# A minibinder against an AraC family regulator from Methanospirillum

The binder covers a mostly helical surface of its target, an AraC family transcriptional regulator from Methanospirillum. This surface mixes aliphatic and aromatic side chains with polar and charged ones.

Target sequence: MMTSHRIITDPMYIIGIETRTSNQEVLITLPRMWQRLFQENLIAQVPNKISSDIYAIYTTYEGDHTKPYTYILGYQVRDLTEIPPGLTGITIAPASYEVFTARGRLPDAVAQTWEEIWTPEVDARRAYHTDFEIYGEKAANQEDGEVEICIGIA

Starting binder, 94 residues: MSEQEEILERLKRLVEIFRRSKGRPSASFGYALVQLSMQANPSVLEELKEELTREERKEVFRALYAQFYENDGGLSIDEEAKEFIRREYEELRR

Predicted complex (target, then binder):
Amino acid sequence: MMTSHRIITDPMYIIGIETRTSNQEVLITLPRMWQRLFQENLIAQVPNKISSDIYAIYTTYEGDHTKPYTYILGYQVRDLTEIPPGLTGITIAPASYEVFTARGRLPDAVAQTWEEIWTPEVDARRAYHTDFEIYGEKAANQEDGEVEICIGIA
Amino acid sequence: MSEQEEILERLKRLVEIFRRSKGRPSASFGYALVQLSMQANPSVLEELKEELTREERKEVFRALYAQFYENDGGLSIDEEAKEFIRREYEELRR
């Protein structure tokens, strides 16, 4: 398994929808969030987007993966000066990431890549601050796509 | 391999991931479960059911029921498959 490192030196601003959840609830909560993103046409509601990439964000962990965290689906924006009613804005602080690239048939490849992340070796390196997945142009080809999974490291 | 056989094989792989993750599915797992179930006929759902333990069925079919009956937001699913999900969920909760 090959990964890369990425250092993000500037804050990233995200506007989207959020829910508080846990791994005991994700089978219900996360598909609902994705359904809501498309049904409410969230891309049309978020102003000043840097791109149409969808960011799926795991943040505000109460501890490690066994405790509650906040899940956000949204778009990267230039700043947080215009947050539509009913949406949330967050700042992802500068940090270092280990990047796992899911390749293949989507969404299956992303699920499989998370299995590689859930190992003791990787867990020892995780900061449990913010992790995110980027669904961009390479994710559009569902038969043979790519999704980056950025895991925050200490 | 037929389209339905391929969907079944993908669902089986998701079940294996779910087991190895000790119930720590990612957002992509839940999304994949819903997406593949939208494409599955009742025969595929029956075989998925047979792959699962009773406790796993409770979690999986609760999630599918929540998605297609409690959060019905225009997702297209075969009516017979949707009915299969309802019957299985109702049987599991007694």

All structures and binding changes here are computed by a model, not measured. Each design alters the binder and is compared with the current lead, the best sequence so far.

## A to S at position 66

Binder A66, in helix 4, rests against target I28. What does serine do to the interaction?

Prediction: Nothing notable; the interaction holds. Serine keeps that contact and adds a hydrogen bond to target R32, apparently worth little. The starting binder remains the current lead.

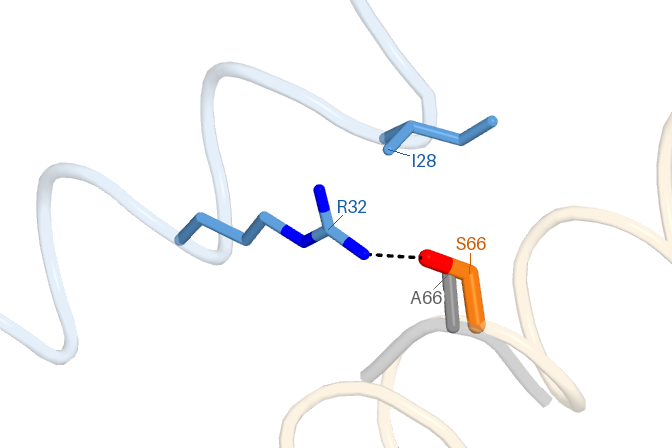
A to S at position 66 beside target I28 and R32, with the old side chain gray, the new one orange and target residues blue. Only one of the repeated predictions is pictured each time, with dashes for its possible hydrogen bonds; only those that persist from model to model count as bonds in the text.

## E to M at position 70

Binder E70, in a loop, grazes target R32. Will methionine let the binder engage more strongly?

Prediction: No, less strongly. Methionine finds no stable partner, and binder R24 loses its hydrogen bond to target H65. Removing a negative charge near R32 may contribute.

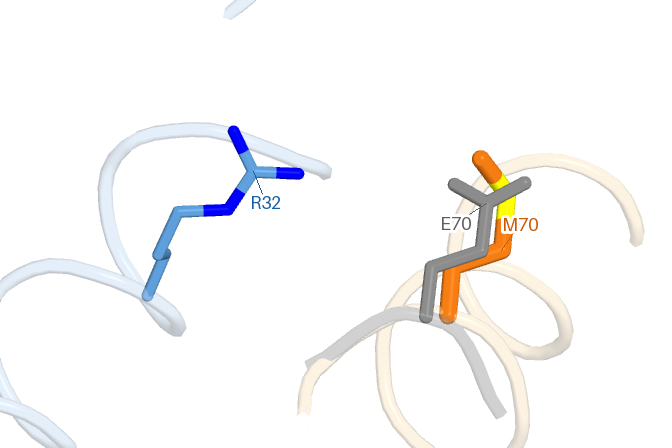
E to M at position 70, with target R32.

## G to L at position 30, A to E at position 32, L to R at position 75

In binder helix 2, G30 skims target L27 and P31, while A32 meets target P107. The binder's loop residue L75 lies against target Q35. Does this variant show enhanced affinity?

Prediction: No, greatly diminished. The model cannot place the binder reliably. Added bulk or charge beside nonpolar residues could be responsible, but no substitution is isolated.

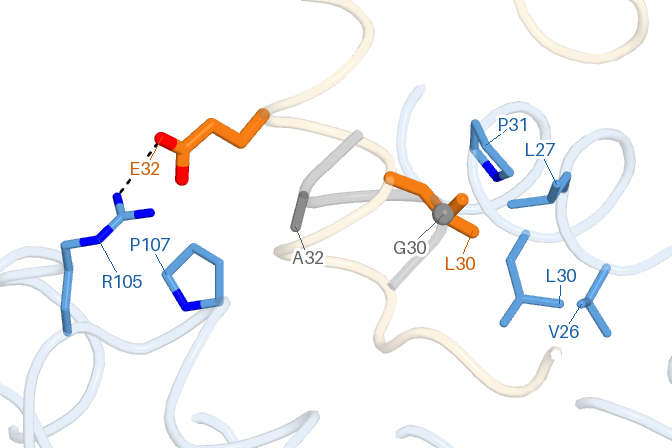
G to L at position 30 and A to E at position 32, with target L27, P31 and P107.

## E to K at position 59, Q to H at position 67

In binder helix 4, E59 brushes target L27, while Q67 contacts target P31 and hydrogen-bonds to Q35. What do these substitutions do to the interaction?

Prediction: They tighten it. K59 stays peripheral, while H67 lies against target I28 and P31 and hydrogen-bonds to the L27 backbone. A compact polar ring plausibly suits this spot, though the gain belongs to the pair. This design becomes the current lead.

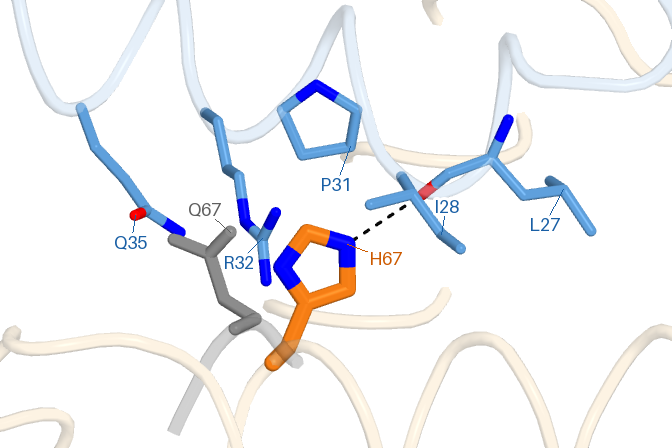
Q to H at position 67, with target L27, I28, P31 and Q35.

## R to Q at position 10, S to N at position 26

Binder R10, in helix 1, lies along target R105 and forms a salt bridge with D108. The binder's loop residue S26 touches target W114 and W118. Will these substitutions strengthen engagement?

Prediction: No, they weaken it sharply. Q10 has no lasting contact, and N26 trades target W118 for A111. Binder E6 also loses its salt bridge to target R105. Lost charge pairing is a likely contributor.

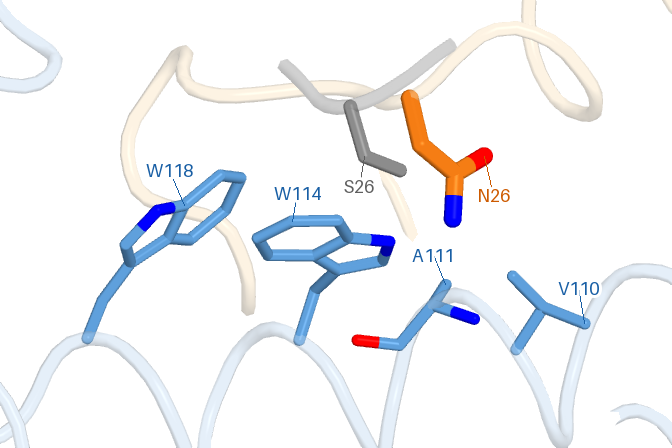
S to N at position 26, with target A111, W114 and W118.

## E to Y at position 6, L to Q at position 75

Binder E6, in helix 1, pairs with target R105, and binder L75 leans on target Q35. Is affinity enhanced over the current lead?

Prediction: No, greatly diminished. Y6 hydrogen-bonds to R105 but cannot balance its charge, and Q75 hardly reaches Q35. Binder H67 also loses its hold on target I28 and the L27 backbone. Either substitution could be responsible.

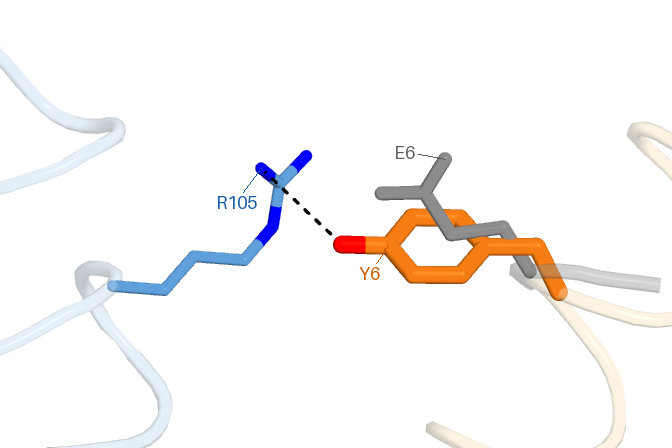
E to Y at position 6, with target R105.

## R to K at position 24, A to E at position 63

The binder's loop residue R24 lies against target H65 and W118, and its A63, in helix 4, meets target L27. What happens to the interaction?

Prediction: It loosens greatly, and no reliable arrangement emerges. Lysine lacks arginine's flat end for lying against rings, and glutamate brings charge to a leucine; either might matter.

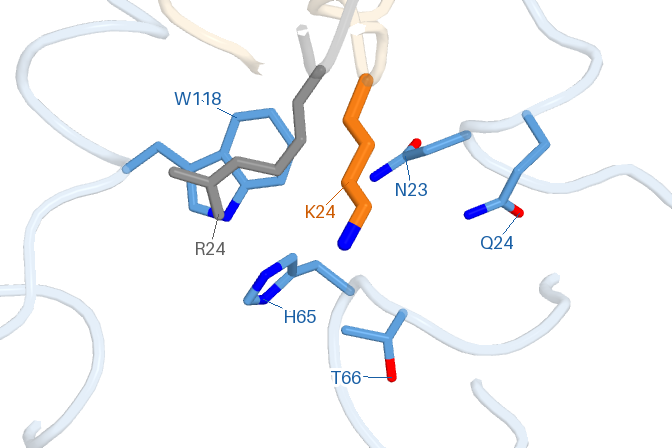
R to K at position 24, with target N23, H65 and W118.

## S to G at position 28, G to T at position 73

Binder S28, in helix 2, sits against target V110 and A111. The binder's loop residue G73 just reaches target Q39. Will the variant engage more strongly?

Prediction: No, less strongly. G28 only skims target P107 and A111, and T73 only skims Q35 and Q39. Glycine may leave a gap and loosen the helix, with little compensation from threonine.

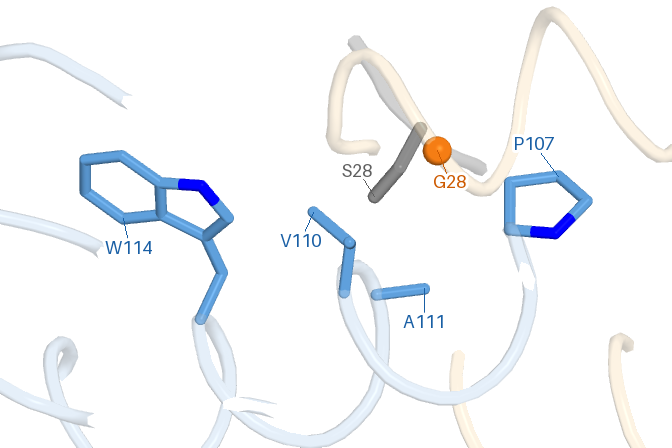
S to G at position 28, with target P107, V110 and A111.

## R to V at position 24, P to M at position 25, A to M at position 32

In the binder, R24 contacts target H65 and W118, P25 contacts target V26 and L27, and A32 grazes target P107 and D108. Does this variant show enhanced affinity?

Prediction: No, greatly diminished. V24 keeps its partners and adds target N23, and M32 presses closer, but M25 loses V26. Binder S26 also leaves target W118. Without proline the loop may lose its shape, although the substitutions cannot be separated.

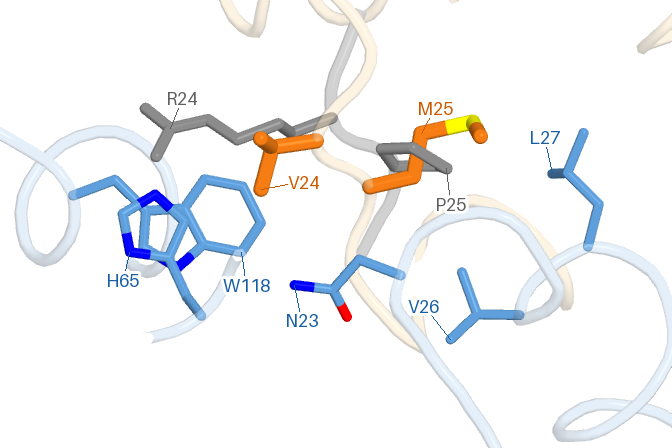
R to V at position 24 and P to M at position 25, with target V26, L27, H65 and W118.

## S to V at position 26, R to T at position 62

Binder S26 adjoins target W114 and W118, while binder R62, in helix 4, reaches target I28. What do these substitutions do to the interaction?

Prediction: They loosen it. V26 keeps both tryptophans and adds target A111, while T62 loses I28. That loss may matter, or valine, like asparagine earlier, may fit the loop less well than serine.

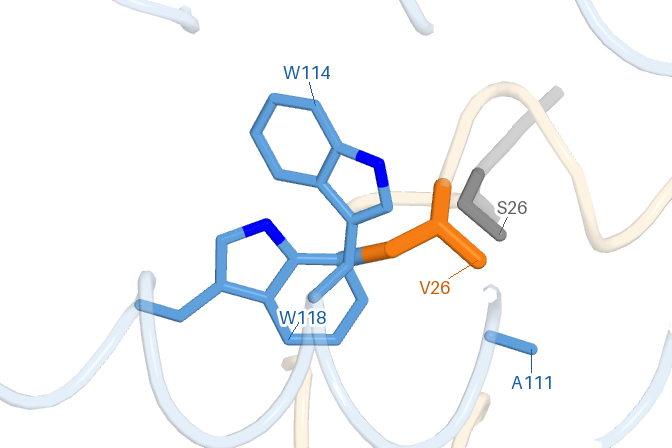
S to V at position 26, with target A111, W114 and W118.

## A to L at position 27, A to G at position 63, H to F at position 67

Binder A27, in helix 2, touches target L30. Binder A63 meets target L27, and binder H67 bonds to that leucine's backbone. Will these substitutions strengthen engagement?

Prediction: No, they weaken it sharply, leaving no dependable placement. Leucine may crowd its site, glycine removes a contacting methyl, and phenylalanine cannot make histidine's hydrogen bond. Their separate effects are unknown.

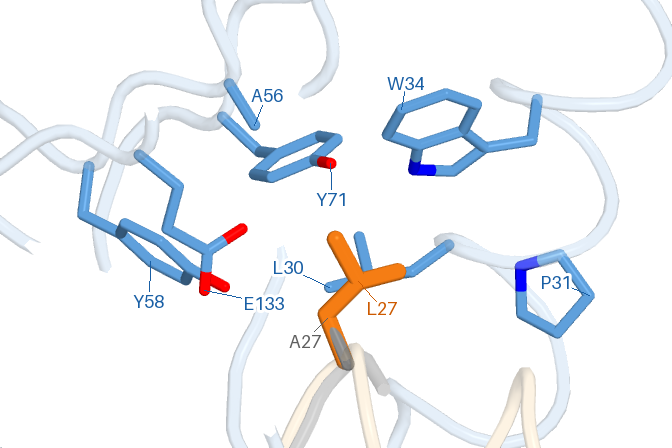
A to L at position 27, with target L30, W34 and Y58.

## N to Y at position 71

The binder's loop residue N71 hydrogen-bonds to target Q35. Does the tyrosine variant show enhanced affinity?

Prediction: No, diminished. Tyrosine lies against target R32 and Q35 and bonds to Q39 instead. Meanwhile, binder R24 loses contact with target H65 and W118, suggesting that the ring shifts the binder at a cost elsewhere.

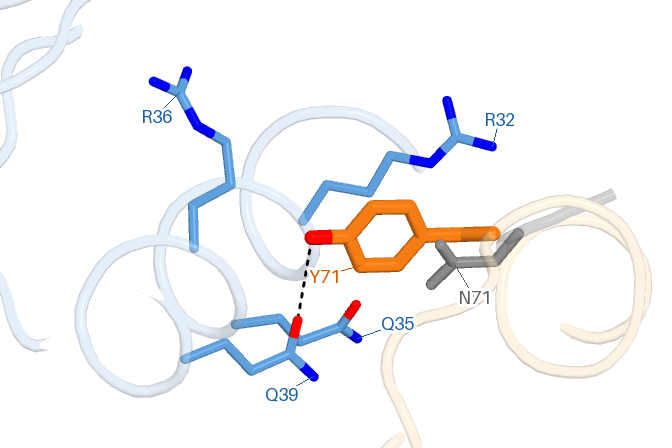
N to Y at position 71, with target R32, Q35 and Q39.

## E to G at position 70

Binder E70 makes only glancing contact with target R32. What does glycine do to the interaction?

Prediction: It loosens it greatly. G70 has no steady partner, and binder N71 loses its bond to target Q35. Like methionine, glycine removes the charge, and it may also make the loop too flexible. Direct contacts alone do not explain so large a drop.

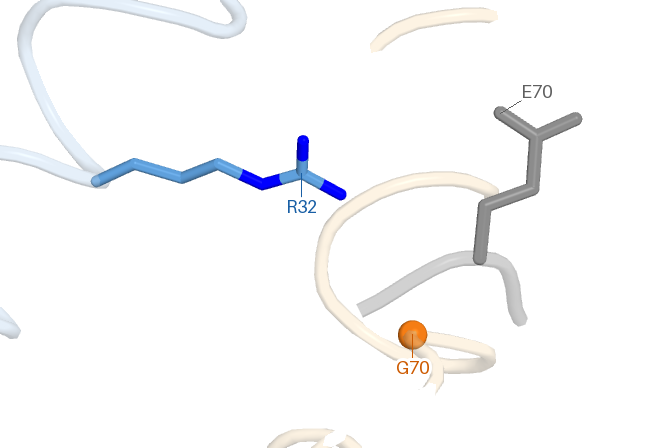
E to G at position 70, with target R32.

## R to F at position 13, A to S at position 27, G to F at position 73

Binder R13, in helix 1, has no consistent partner. Binder A27 touches target L30, and binder G73 brushes target Q39. Will the variant engage more strongly?

Prediction: Yes, more strongly. F13 rests on target D108, and F73 spreads across Q35, R36 and Q39. S27 keeps L30 and hydrogen-bonds to target Y58. The rings probably cover unused surface while serine adds a bond with little bulk. Credit is shared, and all three enter the current lead.

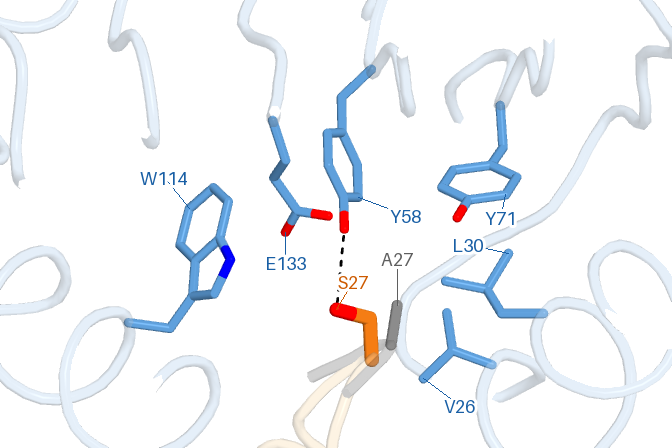
A to S at position 27, with target L30 and Y58.

## H to Y at position 67

Binder H67 nestles against target I28 and P31 and bonds to the L27 backbone. Is affinity enhanced with tyrosine?

Prediction: No, greatly diminished. Tyrosine keeps P31 and bonds to target Q35, as the original glutamine did, but loses L27 and I28. Histidine's size and backbone bond seem important, consistent with the earlier phenylalanine design.

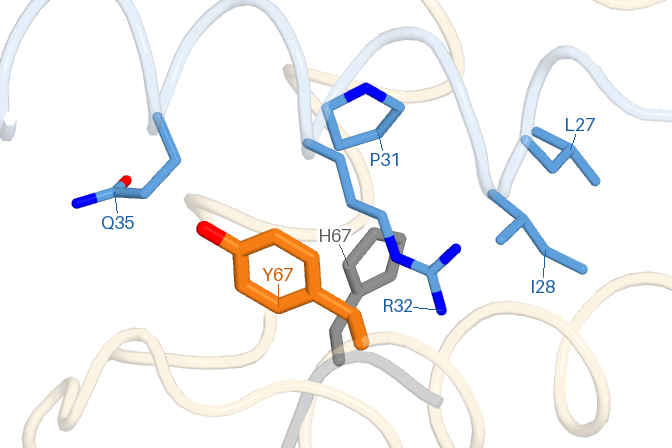
H to Y at position 67, with target L27, I28, P31 and Q35.

## G to A at position 30

Binder G30 only skims target L27 and P31. What does alanine do to the interaction?

Prediction: It tightens it, although binder R62 leaves target I28. The new methyl settles against target V26, L27 and P31. It probably fills a small hollow and steadies helix 2, where leucine may have been too large. This design becomes the current lead.

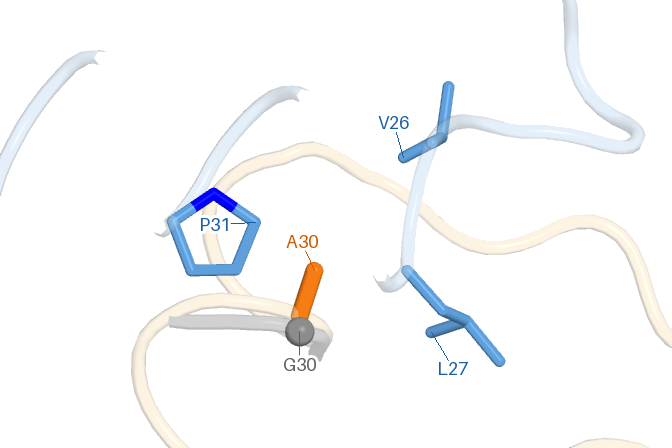
G to A at position 30, with target V26, L27 and P31.

## What the predictions favor

The best design carries F13, S27, A30, K59, H67 and F73. It has a confidently modelled interface and is predicted to bind far better than the starting binder.

Final sequence: MSEQEEILERLKFLVEIFRRSKGRPSSSFAYALVQLSMQANPSVLEELKEELTREERKKVFRALYAHFYENDFGLSIDEEAKEFIRREYEELRR

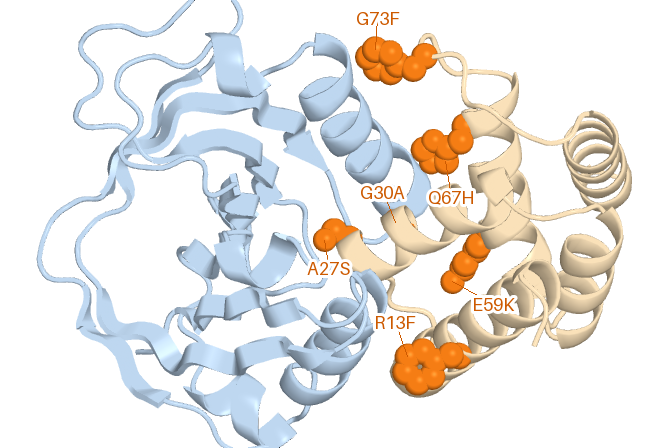
The final complex, with the target pale blue, the binder pale orange and side chains that differ from the start as orange spheres.

The predictions favor a close fit around target V26, L27, I28 and P31, with alanine at binder position 30 and histidine at 67. Single substitutions also support keeping binder E70 and N71 near target R32 and Q35.

Evidence from combined substitutions is less certain. It favors binder E6 and R10 opposite target R105 and D108, and the binder's R24, P25 and S26 loop near target H65, W114 and W118. Small side chains appear to suit binder positions 27, 28, 32 and 63, with a hydroxyl at 27 for target Y58. Binder positions 13 and 73 accommodate aromatic rings, and 75 is best left as leucine.

The predictions discourage crowding helix 2, breaking salt bridges, placing tyrosine at binder positions 67 or 71, and replacing binder E70 merely because it makes little contact.